The site on this archaeal D,D-heptose 1,7-bisphosphate phosphatase posed a problem of mixed chemistry. Along a mostly helical surface, small nonpolar side chains lay among acidic and basic ones, so a binder had to cover the former while accommodating the charges beside them.

Target sequence: MTEGRAAVLVDRDDTLCPDVPHNGDPAKMHVFPYVPEAVRRLNDAGFLVLVVTNQSGIGRGMYTVDDMMAVNAEMERQIAVGGGRIDDVFFCPHRPDEACDCRKPKVGMGLQAIRKYGLDVSRCYMVGDKDKDVQFGESLGIKSYQVSGTFTFADAVDEILRDFRNGN

Starting minibinder, 82 residues: QSERERREELRRALRALREAKERYRRLKNEGAPKGELVAAAARVFDRAMDVWRAAQKNGDKEAREEYLRVAKKYVRIIVRIN

Here is the predicted structure of the unmutated complex.
């Protein structure tokens, strides 16, 4: 059997860019300045970079799926100009009070990514800013890093690359 | 903003997108350095998003879908260049 693929699953808001609550406007998307290169470093190391994001503003009727796709396209443009590549985006459109399997910390988006890309969970990582992101990663059996104002996505990427080189 | 002003904005955005695409193609055919090609492709992306925004103001859902697709194409182009 060939080895399954390696991936970093990553939250969008407050991880790759500042949180703009219920943002359906690409003009308000601004990735943190360190993000494009950090994503490129993951790409260069052979990781798929897969966004997993809760987007309840869709279920609340505040913006559409097409609006979210435009916001994500702008994020991807900013990252691409800096040399990085986002390989896919998975999203949950549901309100918090809706029954679904995809809203983090539920693992539906992660299972979808694993199935779609043939991921080996022992070669995967989760990065996000909230406790639910860590819970999501733990429920999938993947190593998780929680970012904050003092531990950035770039810091998490440093740790991931060190861990991966050491046989993760 | 009046209906006429919104239609004029959309027409202007479409012209700017055509011009940006033409410039990108010219630079590519001339073998321009990667940095210039990336910048030109990013401008095409920006002009496509201007059209997408103008289409929204005009309620033109078909144009919105088309020009987001154009914008995404140019993200893929930037990735391939880099």
């Amino acid at each position: 059997m060939t080895e399954g693929r390696a991936a970093v699953l990553v939250d969008r808001d407050d991880t790759l860019c500042p949180d703009v609550p219920h943002n359906g406007d690409p003009a308000k998307m601004h990735v943190f300045p360190y993000v494009p290169e950090a994503v490129r470093r993951l790409n260069d190391a052979g990781f798929l970079v897969l966004v997993v994001t809760n987007q309840s503003g869709i279920g609340r009727g505040m913006y559409t799926v097409d609006d979210m796709m435009a916001v994500n396209a702008e994020m991807e443009r900013q990252i691409a100009v800096g040399g990085g590549r986002i390989d896919d985006v998975f999203f949950c459109p549901h309100r918090p009070d809706e029954a679904c399997d995809c809203r983090k910390p539920k693992v539906g988006m992660g299972l979808q990514a694993i199935r779609k890309y043939g991921l080996d969970v022992s070669r995967c990582y989760m990065v996000g800013d909230k406790d639910k992101d860590v819970q999501f990663g733990e429920s999938l059996g993947i190593k998780s890093y929680q970012v904050s104002g003092t531990f950035t996505f770039a810091d998490a990427v440093d740790e991931i690359l060190r861990d991966f080189r050491n046989g993760n | 903003q009046s209906e006429r002003e919104r239609r004029e904005e959309l027409r202007r955005a479409l012209r700017a997108l055509r011009e940006a695409k033409e410039r990108y193609r010219r630079l590519k055919n001339e073998g321009a350095p990667k940095g210039e090609l990336v910048a030109a492709a990013a401008r095409v992306f920006d002009r496509a998003m201007d059209v997408w925004r103008a289409a929204q103001k005009n309620g033109d859902k078909e144009a919105r879908e088309e020009y987001l697709r154009v914008a995404k194409k140019y993200v893929r182009i930037i990735v391939r260049i880099n």

All structures and outcomes here came from computation, and no affinity was measured. The binder faced the target with its second and third helices. Each design was made from the best design so far and compared with it, and changes were carried forward only where stated.

## Design 1: A55L

A55L enlarged a helix 2 alanine that had no stable contact with the target. The design ranked far better, and the change was kept. Leu55 also stayed off the target, but binder Lys57 gained a salt bridge to target Asp67. Any benefit was probably indirect, perhaps a shift in how the helix sat in this sequence.

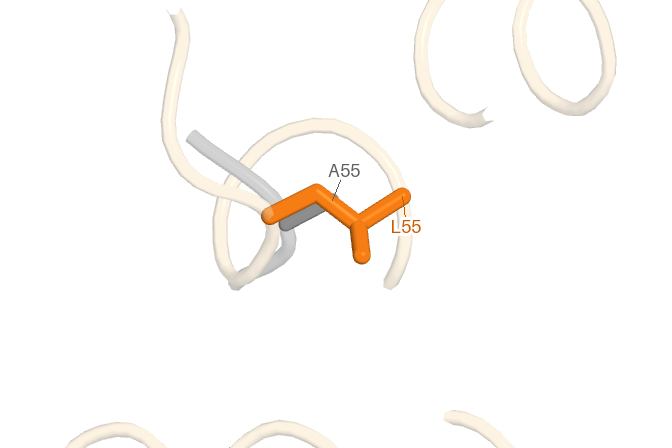
A55L, with the old side chain in gray and the new in orange; target residues, blue in other close-ups, are too distant to appear. The close-ups each come from a single predicted structure, whose polar contacts are dashed; the description keeps to bonds found in a majority of the models.

## Design 2: W52S, R64S, V75I

W52S removed a helix 2 ring lying against target Pro26 and Ala70. In helix 3, R64S removed the salt-bridge partner of target Asp67, and V75I enlarged a valine touching target Glu76 and Arg77. This was a far poorer predicted binder. Ile75 additionally reached target Ala73, but neither serine held a contact, and binder Lys57 lost its salt bridge. The losses probably outweighed the added packing.

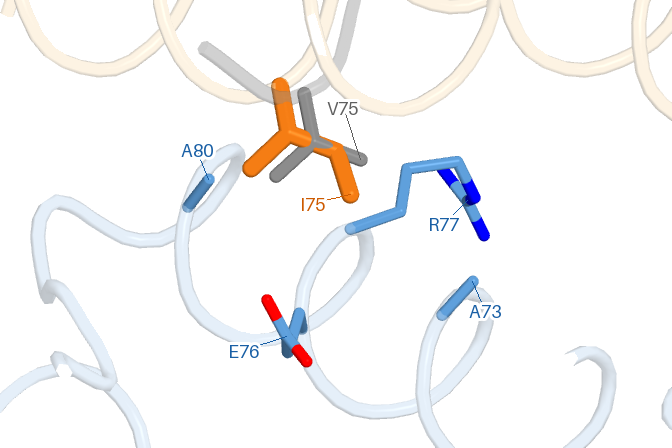
V75I beside target Ala73, Glu76, Arg77 and Ala80.

## Design 3: V38L, W52L, K57N

These changes replaced three helix 2 residues: Val38, which touched target Val81; Trp52, which covered target Pro26 and Ala70; and Lys57, which paired with target Asp67. Together they were computed to be strongly unfavorable. None of the replacements engaged the target consistently, and binder Arg64 also parted from Asp67. Leucine, though nonpolar, may have lacked the reach of tryptophan.

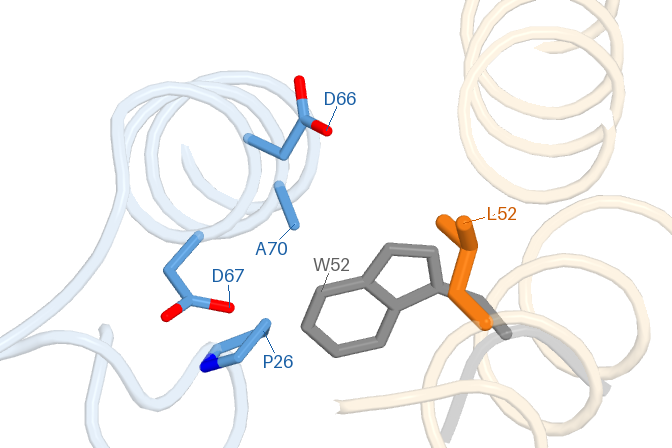
W52L with target Pro26, Asp66, Asp67 and Ala70.

## Design 4: A42W, M49I, E65H

In helix 2, A42W enlarged an alanine that grazed target Arg77 and Val81, and M49I replaced a methionine resting on target Pro26 and Ala70. E65H removed a helix 3 acid near target Asp66. The design ranked far worse. No reliable bound arrangement emerged, so crowding by the tryptophan was only one possible cause.

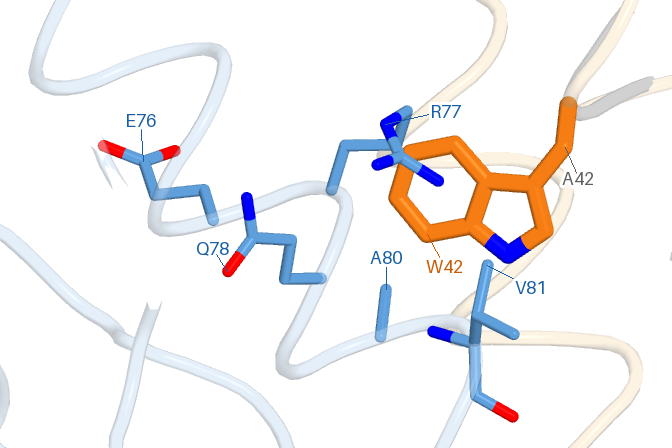
A42W overlaid on the earlier design's pose, near target Arg77, Ala80 and Val81.

## Design 5: E3R

E3R reversed a charge in helix 1, where the glutamate had no lasting contact with the target. The result was a poorer predicted binder. Arg3 made no stable contact either, and binder Val38 came away from target Val81. The contacts did not explain how this change acted.

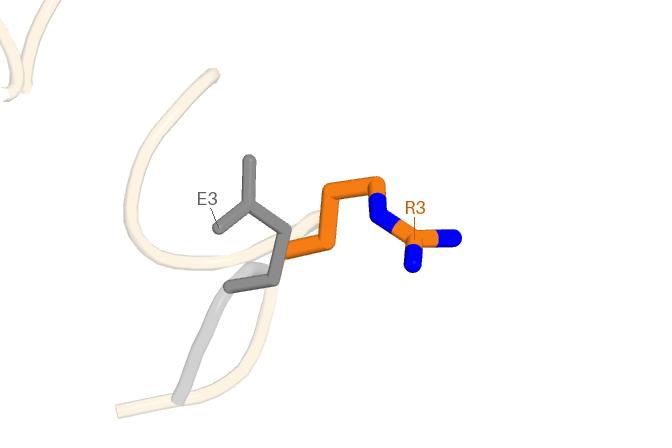
E3R, with the old binder overlaid on the new pose and no target residue near enough to draw.

## Design 6: A42V, E65A, V79N

A42V modestly enlarged the alanine bordering target Arg77 and Val81, E65A removed the acid near target Asp66, and V79N replaced a helix 3 valine touching target Arg85. The combination was computed to be strongly favorable and became the best design so far.

Val42 settled against target Arg77, Asn79 still met Arg85, and binder Asn82 gained a hydrogen bond to the backbone of target Val81. Ala65 made no contact but plausibly relieved repulsion between two acids. These gains apparently outweighed the loss of binder Val38's contact with Val81 and binder Asp46's salt bridge to Arg77, though no single change could be credited.

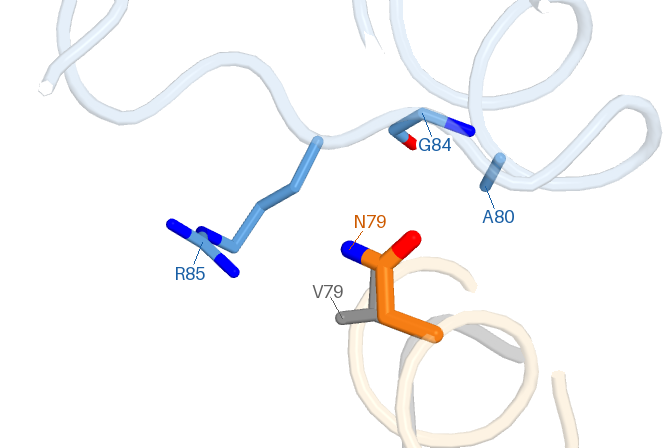
V79N beside target Ala80, Gly84 and Arg85.

## Design 7: R43E, Y67F, N79A

R43E in helix 2 and Y67F in helix 3 altered residues without regular target partners, while N79A shortened the side chain lying on target Arg85. This design ranked far worse. Ala79 only brushed target Ala80 and Gly84, and Glu43 and Phe67 stayed unengaged. Binder Trp52 and Arg64 both lost hold of target Asp67, suggesting that both ends of the interface had loosened.

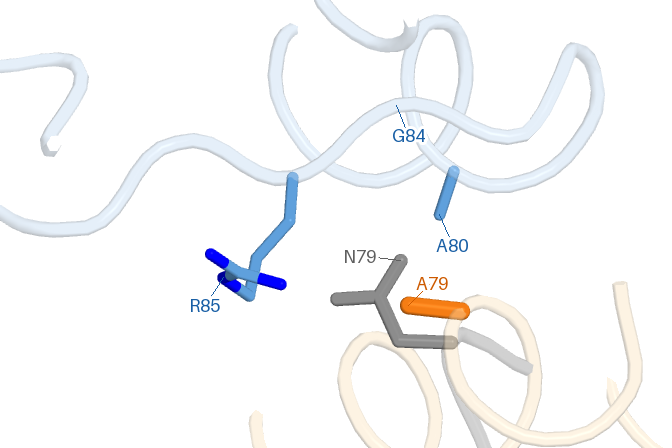
N79A with target Ala80, Gly84 and Arg85.

## Design 8: F45L, N79S, N82D

F45L replaced the helix 2 ring seated on target Ala73, Glu74 and Arg77, and N79S shortened the neighbor of target Arg85. N82D put an acid in place of the terminal asparagine, which hydrogen-bonded to the backbone of target Ala80 and Val81. A far poorer predicted binder resulted, with no dependable placement on the target. Losing the ring, the amide's hydrogen-bond donor or both could have been responsible.

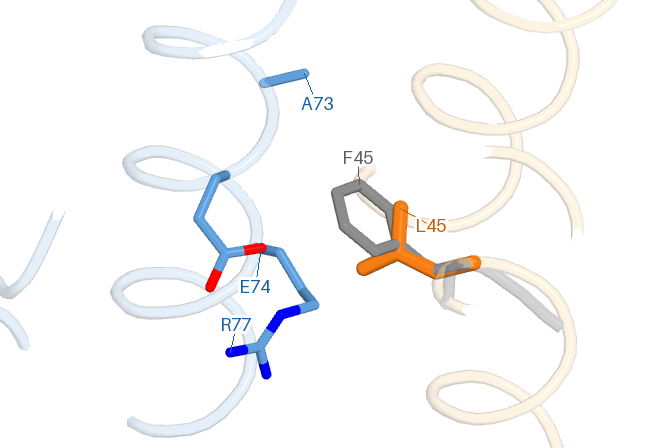
F45L overlaid on the earlier design's pose, with target Ala73, Glu74 and Arg77.

## Design 9: M49R, R53H, N82L

M49R put a charge where methionine covered target Pro26 and Ala70. R53H replaced a helix 2 arginine skimming target Asp25 and Pro26, and N82L removed the amide bonded to the target backbone at Ala80 and Val81. The design ranked worse. Arg49 formed a salt bridge with target Glu74 but sat near the like charge of target Arg77. His53 had no stable partner, and Leu82 simply leaned on Val81. The new salt bridge apparently did not repay the lost packing and hydrogen bonds.

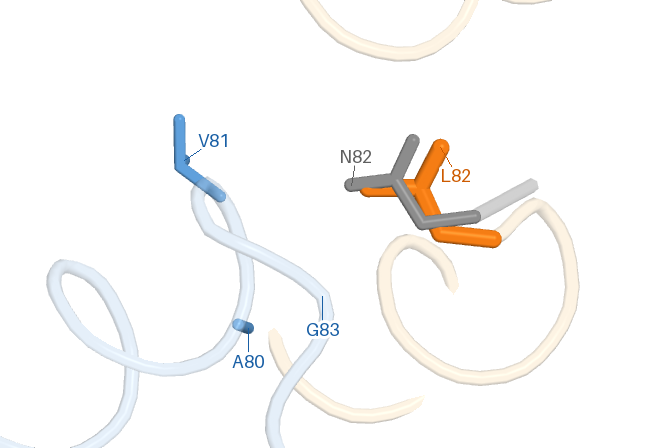
N82L beside target Ala80, Val81 and Gly83.

## Design 10: L55A, Q56K, N79V

L55A and Q56K changed helix 2 residues that had no persistent target contact, and N79V restored valine next to target Arg85. This was a better predicted binder, and all three changes were carried forward. Lys56 formed a salt bridge with target Asp67, Val79 touched target Ala80 as well as Arg85, and binder Arg64 lay against target Asp66, although binder Val42 left Arg77. Ala55 stayed off the target. The added charge pairing and packing may have made Leu55 dispensable.

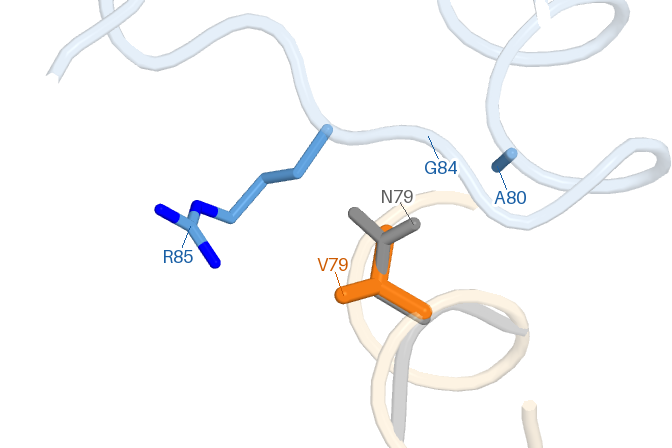
N79V with target Ala80, Gly84 and Arg85.

## Design 11: F45E, R64L, L68A

F45E swapped the ring on target Ala73, Glu74 and Arg77 for an acid. R64L removed a salt bridge, by then with target Asp66, and L68A trimmed a helix 3 leucine touching target Met69 and Ala70. The set was computed to be strongly unfavorable, and the binder could not be placed with confidence. It had probably lost central packing while bringing a negative charge toward Glu74.

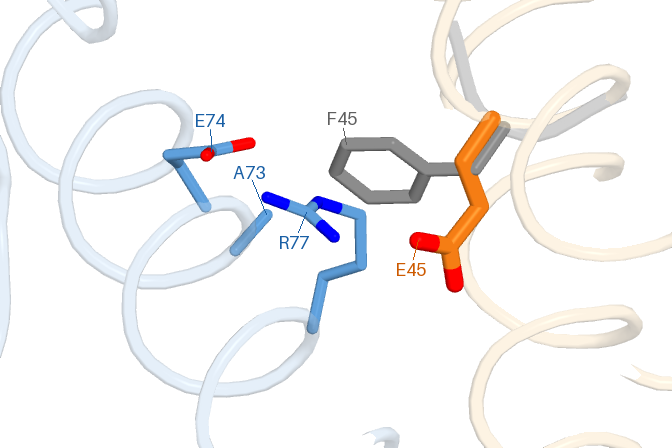
F45E overlaid on the earlier design's pose, beside target Ala73, Glu74 and Arg77.

## Design 12: F45S, L68W, I78W

F45S removed the same ring. L68W and I78W put tryptophans in helix 3, where leucine had met target Met69 and Ala70 and isoleucine had met target Ala80 and Val81. The design ranked far worse. Its bound position was uncertain, but serine may have left a gap while the tryptophans crowded their surroundings.

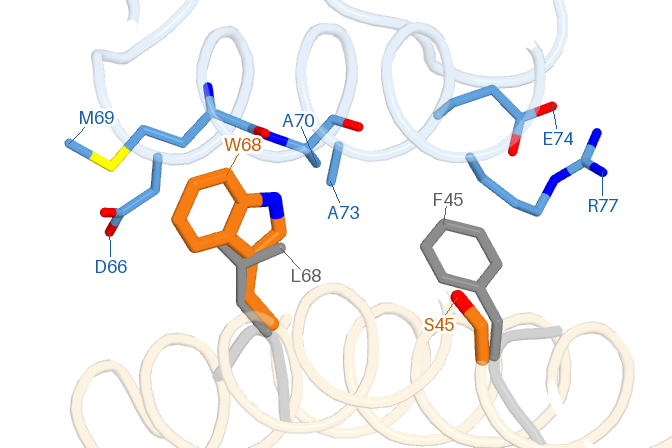
L68W and F45S overlaid on the earlier design's pose, near target Met69, Ala70, Ala73, Glu74 and Arg77.

## Design 13: F45I

F45I alone replaced the ring over target Ala73, Glu74 and Arg77. It gave a far poorer predicted binder with no trustworthy bound arrangement. Nonpolar character alone was evidently insufficient here. A flat ring probably covered the small alanine and the flanking side-chain stems as branched isoleucine could not, consistent with the leucine, glutamate and serine designs.

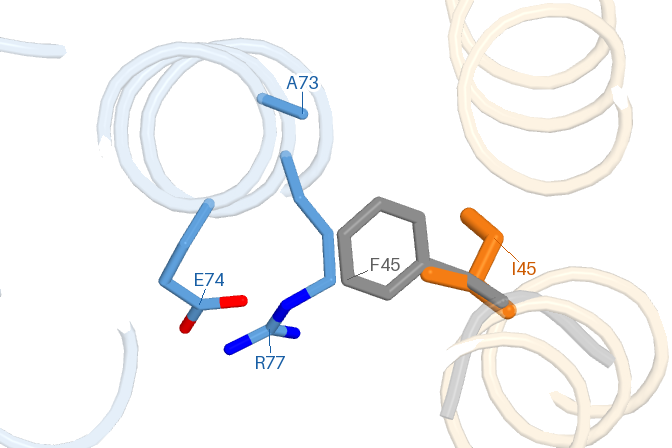
F45I with target Ala73, Glu74 and Arg77.

## Design 14: M49F

M49F exchanged the flexible methionine on target Pro26 and Ala70 for a rigid ring. The change was computed to be unfavorable. Phe49 kept both contacts and reached target Glu74, but packing was lost between binder Trp52 and target Asp67, and between binder Arg64 and target Asp66. The ring may have fitted at its neighbors' expense.

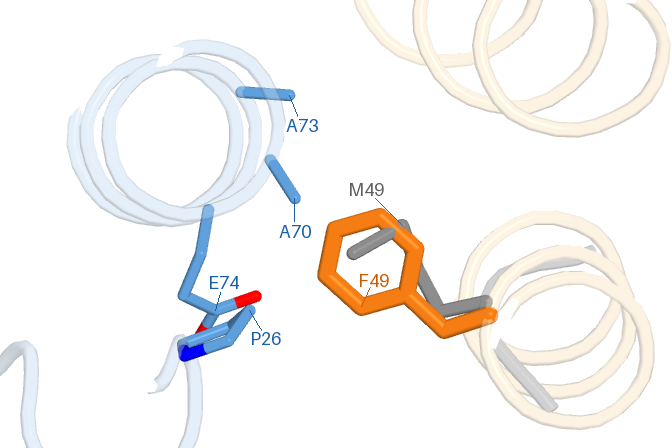
M49F among target Pro26, Ala70, Ala73 and Glu74.

## Design 15: D46N, K56L, I78V

D46N neutralized a helix 2 acid near target Glu74, K56L removed the lysine paired with target Asp67, and I78V shortened the residue on target Ala80 and Val81. The design ranked far worse. Val78 kept both partners and Asn46 grazed target Arg77, but Leu56 made no stable contact and binder Trp52 slipped off Asp67. Losing the hold on Asp67 probably cost more than any relief of repulsion returned.

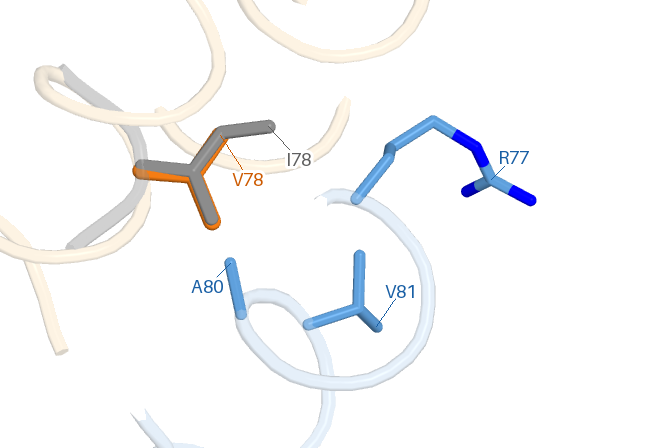
I78V beside target Arg77, Ala80 and Val81.

## Design 16: V38W, W52I, V75Y

V38W enlarged a valine at the edge of target Val81, W52I removed the ring spanning target Pro26, Asp67 and Ala70, and V75Y enlarged the valine against target Glu76 and Arg77. These changes were computed to be strongly unfavorable. No convincing complex was predicted, leaving lost coverage and added bulk as possible causes.

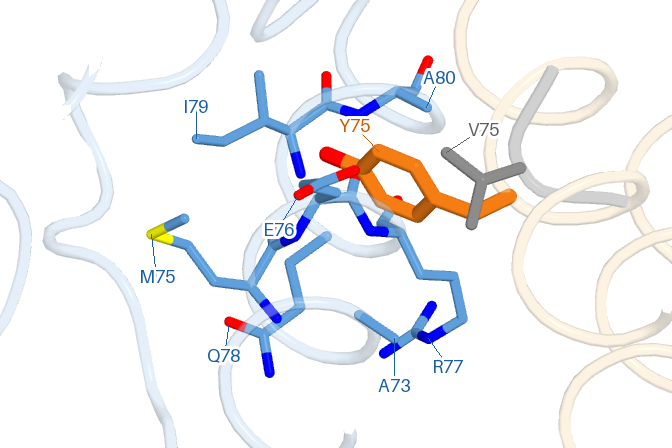
V75Y overlaid on the earlier design's pose, near target Ala73, Glu76, Arg77 and Ala80.

## The resulting binder

Design 10 was the best overall and ranked far better than the start, with a confidently predicted interface. Positions 55 and 79 had reverted, leaving A42V, Q56K and E65A as the net changes.

Final sequence: QSERERREELRRALRALREAKERYRRLKNEGAPKGELVAAAVRVFDRAMDVWRAAKKNGDKEARAEYLRVAKKYVRIIVRIN

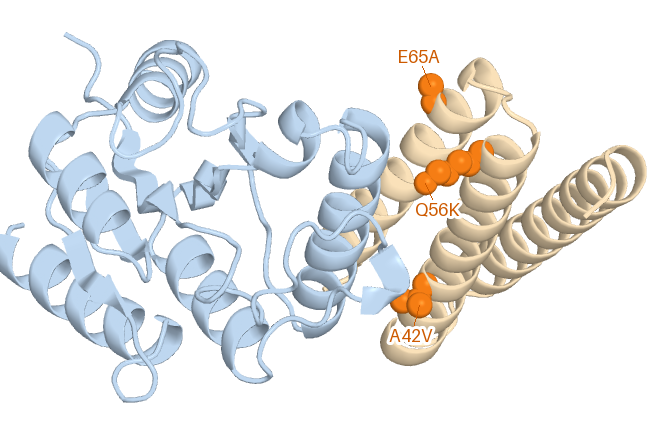
The whole final complex, with the target in pale blue, the binder in pale orange and side chains that differ from the start as orange spheres.

The predictions favored a nonpolar center on the binder: aromatic Phe45 over target Ala73, flexible Met49 and broad Trp52 over target Pro26 and Ala70, and aliphatic Leu68, Val75, Ile78 and Val79 along helix 3. At one end, they favored basic Lys56 and Arg64 facing target Asp67 and Asp66, with a small neutral residue at binder position 65. At the other, they favored an amide at position 82 bonding to the target backbone.

Single changes supported the preferences at positions 45 and 49, while the others rested on combined changes and modelled contacts. The predictions argued against giving up the rings at 45 and 52, putting a charge or rigid ring at 49, leaving the target's aspartates without basic partners, and placing large aromatics where smaller nonpolar residues already fitted.